Single edits to a minibinder against a PPOX class F420-dependent oxidoreductase

Target, a bacterial TIGR03668 family PPOX class F420-dependent oxidoreductase: MALGEKAIARALARAPVARLATLDSGGAPRLVPVVFVHVAGALWSPVDAKPKRRAALGRLERLARDPRAAALVDHYERDWTRLWWIELLGRGAVVRADAPERDPALAAVVAALREKYPQYARDENALFLGTPTLIRLDVDRIRTWSASAV

Starting binder, 91 residues: DEDEDDDIFYRSALGFMKSIVKTVRKEGKVNNKKLKYYVITFVEEMVIGALKKFIKELKDIYKEVEKYPEFQKAIKDIIKEVEKILKKRSS

Modelled complex:
């Protein structure tokens, strides 16, 4: 069964990890687990300050070359009647901003990240590596599945 | 799980508004069109109880920002829009 819009919004607000798919130079898919928020029809993932630099550079370089991207968010538990997944298909972009608080779009994203991940609420520098940088997935299509309680 | 204060969209909107007020106090202005757009994206996902509390928060902000008349007017306009959303969802 498909999830309704309100269920999608709530699931994306609660689920802690997305699997971001990007394409390498040969067109092969590459998957990276990311933290994220879904705000105003886009999925946003920060390039955080902690260990990371090669993996973050790889996904940034891949998106600069080919913007096609997807994110999968899912729920697994032992009661298989409660499983679901959400696939976000779209185009990825790298957003760099010296003062993200000055742009209400980025201020909204930062606020959502801090509420979803308390780790970011206490340490401003944990959220960004150097120049504040995020990946934005502009979502063109959402596909969902849920195991009904049948 | 219908807790008004634990609604993540309410908490995100409140954190967002705090950040915006700081920017206005420091820079004198903000893009009010974008402000309204992103406030509404959070508001549309709030549970009704959280939405009522958020309206009270916006009214408090309105009182606190009279030094910034364009921003204050934007807050008033947002309050009107959010009250319309609450009325529509309550009927």
């Amino acid at each position: 069964m498909a999830l309704g819009e309100k269920a999608i919004a709530r699931a994306l607000a609660r689920a802690p990890v997305a699997r971001l798919a990007t394409l390498d130079s040969g067109g092969a898919p590459r998957l990276v687990p990311v933290v994220f928020v879904h705000v105003a029809g886009a999925l946003w993932s920060p390039v955080d300050a902690k260990p990371k630099r090669r993996a973050a550079l790889g996904r940034l370089e891949r998106l600069a070359r080919d913007p096609r991207a997807a994110a999968l968010v899912d729920h697994y538990e032992r009661d298989w009647t409660r499983l679901w997944w959400i696939e976000l298909l779209g185009r990825g972009a790298v957003v760099r901003a010296d003062a993200p608080e000055r742009d209400p779009a980025l201020a909204a994203v930062v606020a959502a990240l801090r509420e979803k991940y308390p780790q970011y609420a206490r340490d401003e520098n944990a959220l960004f590596l150097g120049t504040p940088t995020l990946i934005r997935l502009d979502v063109d299509r959402i596909r969902t599945w849920s195991a009904s309680a049948v | 799980d219908e807790d008004e204060d634990d609604d993540i969209f309410y908490r995100s909107a409140l954190g967002f508004m705090k950040s915006i007020v700081k920017t206005v106090r420091k820079e004198g202005k903000v893009n009010n069109k974008k402000l309204k757009y992103y406030v509404i994206t959070f508001v549309e996902e709030m549970v009704i109880g959280a939405l009522k509390k958020f309206i009270k928060e916006l009214k408090d902000i309105y009182k606190e920002v009279e030094k910034y008349p364009e921003f204050q007017k934007a807050i008033k306009d947002i309050i009107k829009e959010v009250e319309k959303i609450l009325k529509k969802r309550s009927s």

The site was largely helical. Its nonpolar center comprised target P104, A105, A107, A108 and A112, together with V39 and A40. Around it lay the target's charged R102, D103, E115 and K116, and a helix bearing K6, A9, R10 and A13. The binder met this surface mainly with its first two helices. All structures and effects on binding described here were computed, so they are plausible estimates and not measurements. Each mutant was compared with its parent, the best design at that point.

The first mutant carried F16->D in binder helix 1, where the phenylalanine had rested on target P104, A107 and A108. The edit was predicted to be strongly deleterious. No reliable bound arrangement emerged, probably because a carboxylate is costly to bury against proline and alanine.

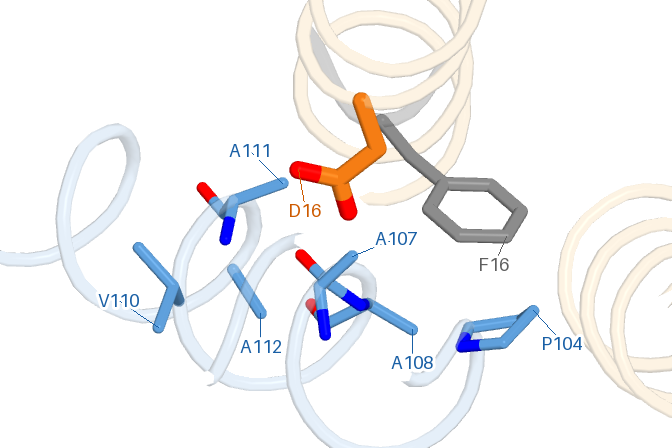
F16->D on the parent's pose, with the old side chain gray, the new one orange and target residues, including P104, A107 and A108, blue. Each close-up shows one of several predicted models, with close polar atoms joined by dashes; some don't hold up in repeat predictions, and the text doesn't count them.

E45->N, in helix 2, replaced a glutamate that lay against target A9 and formed a backbone hydrogen bond with target R10. The result was a large predicted loss. The binder adopted a different pose, in which N45 hydrogen-bonded to target R19. The acidic side chain may have helped to position the binder beside the basic residues of that target helix.

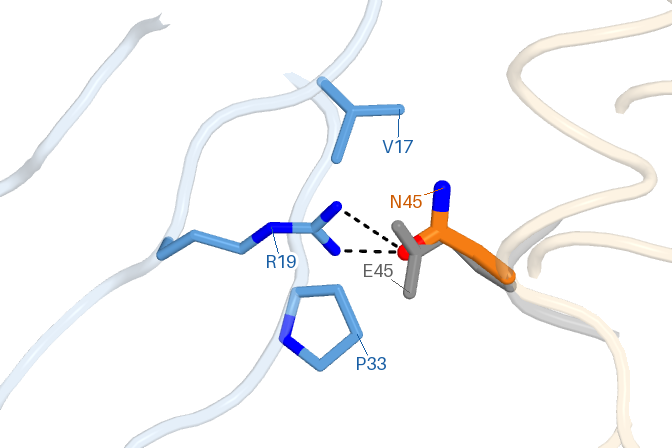
E45->N with target V17, R19 and P33, the parent overlaid on the mutant's pose.

Y38->V altered a helix 2 tyrosine that spanned target V39, A40, A105 and A108. This mutant was predicted to bind far more weakly and could not be placed with confidence. Valine is nonpolar, but it was presumably too short to bridge these separate stretches of the target chain.

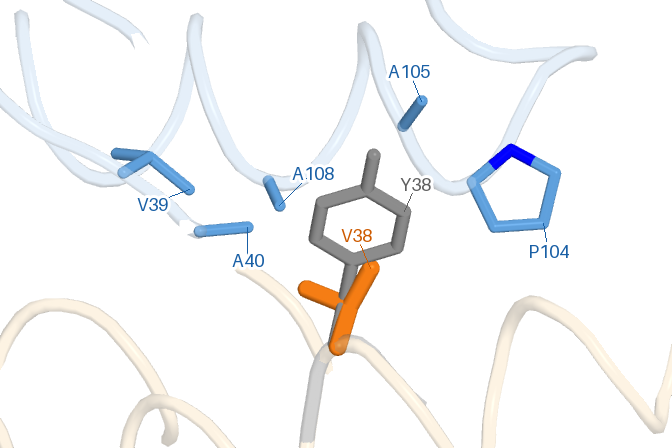
Y38->V on the parent's pose, near target V39, A40, A105 and A108.

E27->D shortened a helix 1 side chain that formed a salt bridge with target R102. The edit was predicted to be beneficial and was carried forward. D27 kept the salt bridge, and binder T23 now lay against R102, although binder K26 also came near that like charge. The shorter acid may have drawn this end of the helix closer to the target.

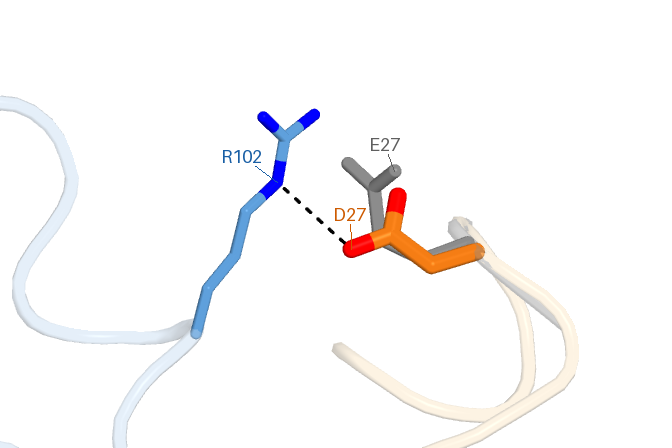
E27->D beside target R102.

In the new parent, F16->L replaced the ring that covered target P104, A107 and A108. The mutant was predicted to bind more tightly and became the parent. L16 touched A107 and A108, while binder L35 gained contact with target P104 and binder F42 with target V39. A smaller side chain that was still hydrophobic probably let helix 2 settle more closely.

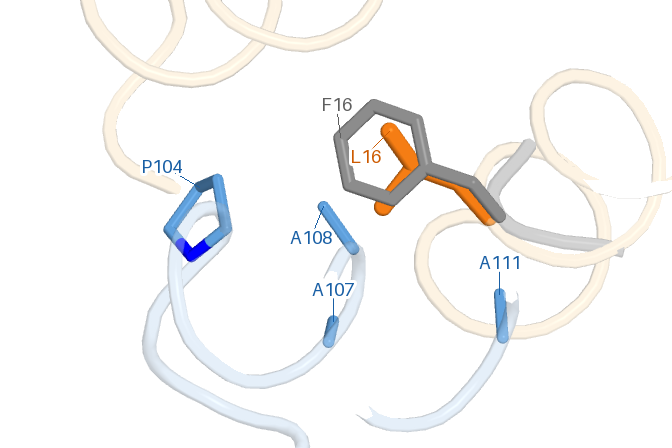
F16->L among target P104, A107, A108 and A111.

Y38->D exchanged the tyrosine lying across target V39, A40, A105 and A108 for an aspartate. It was predicted to be severely damaging, and no dependable complex was obtained. The likely causes were the lost ring surface and a charge facing nonpolar residues.

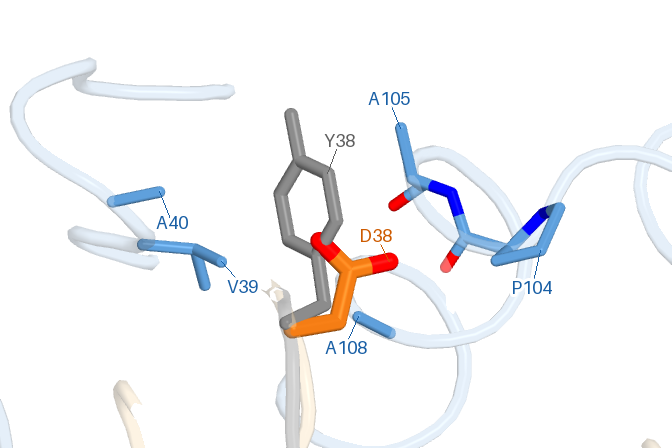
Y38->D on the parent's pose, near target V39, A40, A105 and A108.

L16->R changed the leucine in contact with target A107 and A108. A large loss was predicted, with the binder's position left uncertain. Taken with the earlier aspartate, this suggested that the patch accommodated neither sign of charge, and the length of arginine may have added crowding.

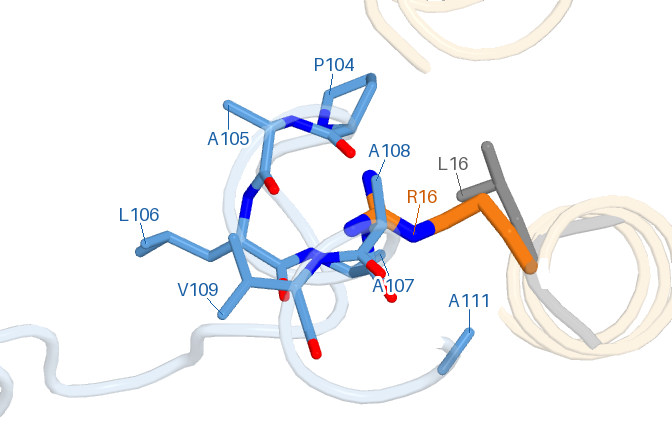
L16->R on the parent's pose, near target P104, A107, A108 and A111.

F42->S replaced a helix 2 phenylalanine seated on target V39, A108 and A112. The mutant was predicted to bind much more weakly and had no well-defined docking geometry. A small polar serine probably left this hydrophobic surface uncovered.

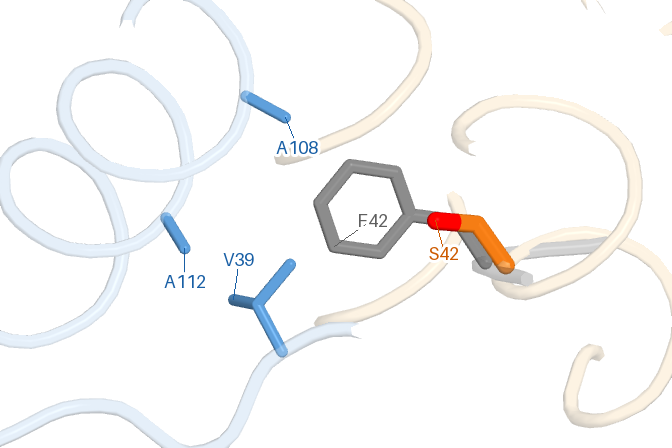
F42->S on the parent's pose, near target V39, A108 and A112.

F42->T put threonine in place of the same ring over target V39, A108 and A112. This too was predicted to be strongly deleterious. T42 made no consistent contact with the target, suggesting that one more methyl group could not supply the reach of phenylalanine.

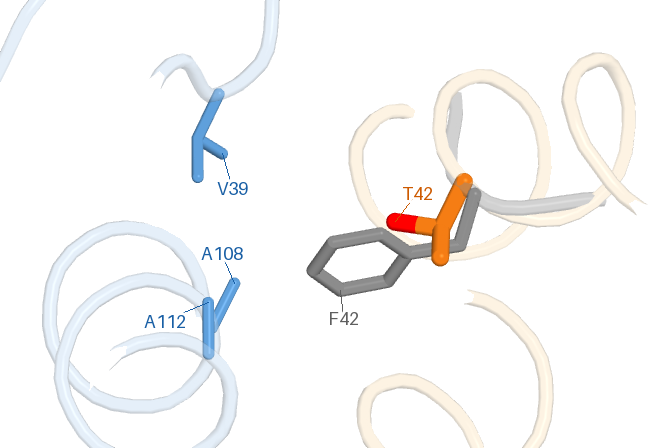
F42->T with target V39, A108 and A112.

F9->M changed a helix 1 residue that leaned on target A9, R10 and A13. The outcome was a predicted loss. M9 only grazed A13, and the backbone hydrogen bond between binder E45 and target R10 disappeared. The flat, rigid ring may have braced this corner of the interface better than a flexible chain could.

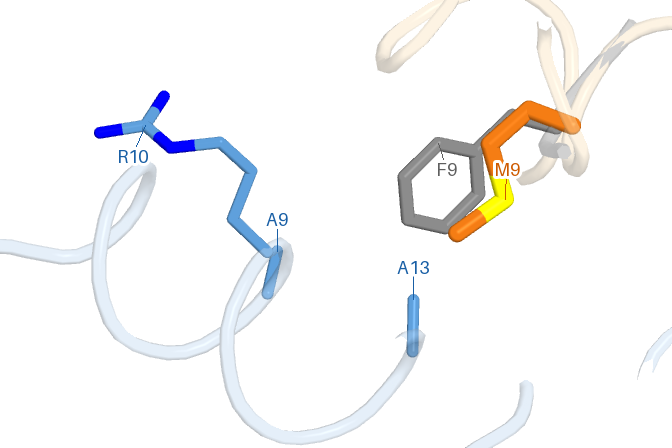
F9->M facing target A9, R10 and A13.

G15->M added a side chain in helix 1, where glycine had made only glancing contact with target A111. The edit was predicted to be deleterious. M15 reached target A111, R114 and E115, but binder Y37 lost its contact with target A40. The added bulk may have propped the binder up, gaining local packing at the expense of the fit of helix 2.

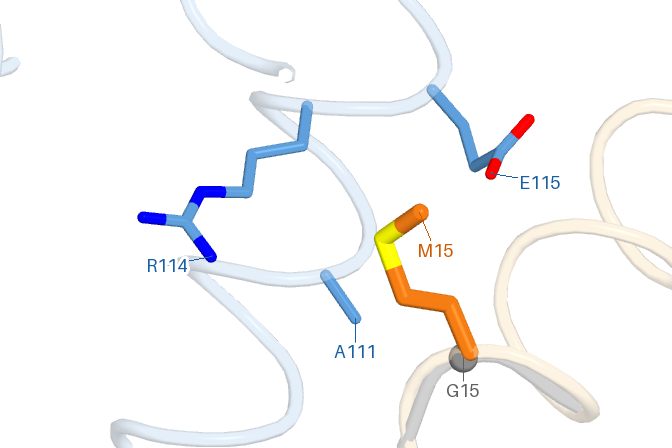
G15->M facing target A111, R114 and E115.

E44->L replaced a helix 2 glutamate joined to target K6 by a backbone hydrogen bond. Much weaker binding was predicted, and no trustworthy pose was found. That contact alone did not explain so large an effect, although negative charge near the lysine may have mattered.

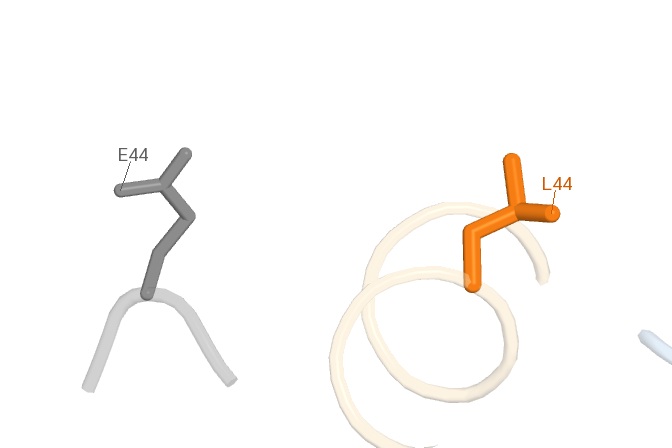
E44->L on the parent's pose, with no target residue near enough to draw.

E45->D shortened the neighboring glutamate, which in this parent formed a salt bridge with target K6 besides its contacts with target A9 and R10. The edit was predicted to be neutral and was not retained. D45 kept only the backbone hydrogen bond with R10. Since the similarly sized asparagine had fared badly, albeit in an earlier parent, charge seemed more important here than length.

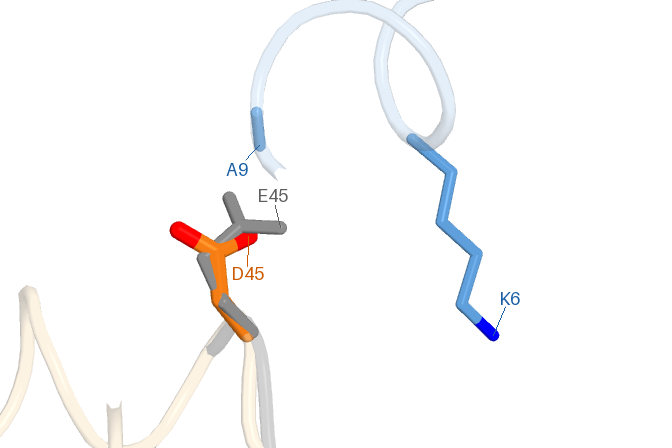
E45->D beside target K6 and A9.

E44->R placed arginine at the position that shared a backbone hydrogen bond with target K6. It was predicted to be highly damaging. The binder shifted to another pose, where R44 had no stable target partner. Like leucine, arginine removed the acid, and it may also have been repelled by target K6 and R10.

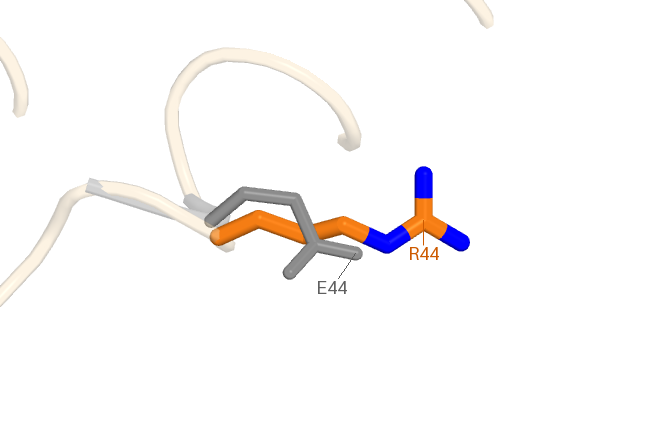
E44->R, the parent overlaid on the mutant's pose, with no target residue near enough to draw.

T41->W enlarged a helix 2 residue that touched target A40. The edit was predicted to be tolerated, with no clear gain, and the parent was kept. W41 spread over target H38, V39 and A40, and binder E2 gained a salt bridge with target R10. The contacts did not explain why the broader interface brought no advantage.

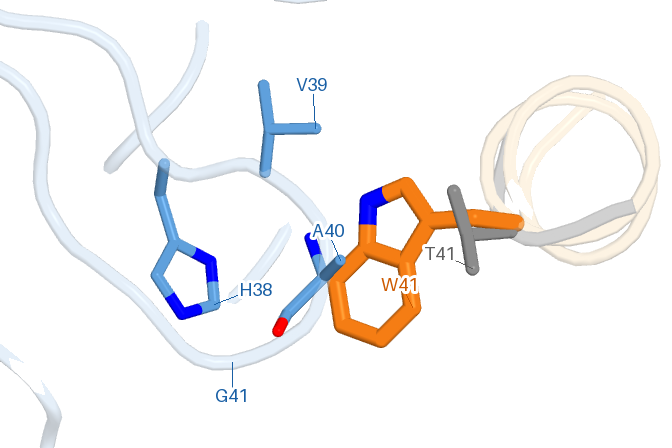
T41->W with target H38, V39, A40 and G41.

Y38->E substituted glutamate for the tyrosine on target V39, A40, A105 and A108. The predicted loss was large, and the binder found no convincing placement. As valine and aspartate had fared similarly, the position probably required a broad, uncharged side chain.

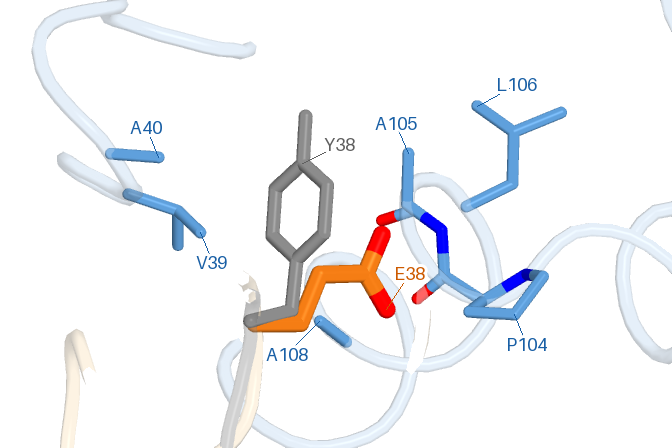
Y38->E on the parent's pose, near target V39, A40, A105 and A108.

The best design carried E27->D and F16->L. It was predicted to be a large improvement on the starting binder, and its interface was modelled with confidence.

Final binder: DEDEDDDIFYRSALGLMKSIVKTVRKDGKVNNKKLKYYVITFVEEMVIGALKKFIKELKDIYKEVEKYPEFQKAIKDIIKEVEKILKKRSS

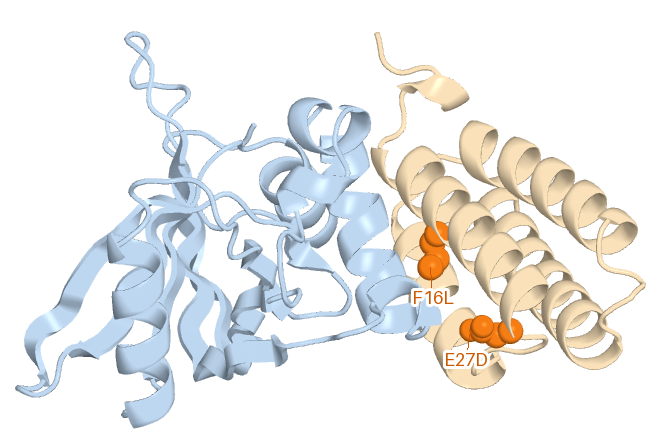
The whole final complex, with the target pale blue, the binder pale orange and the side chains of binder L16 and D27 as orange spheres.

Against this target, the predictions favored hydrophobic side chains sized to fit the alanine-rich center. Binder Y38 and F42 did best as aromatic rings reaching from target V39 to the helix around A108, while binder position 16 did better with leucine than with phenylalanine. Phenylalanine was preferred to methionine at binder position 9, and glycine to methionine at position 15. At the rim, the predictions favored acids near the target's basic residues: aspartate at binder position 27 against R102, and glutamate at 44 and either acid at 45 near K6 and R10. They argued against charge at binder positions 16 and 38, small side chains at 38 and 42, and removal of the acid at 44 or 45. Extra bulk at 15 or 41 added local contacts but brought no predicted gain.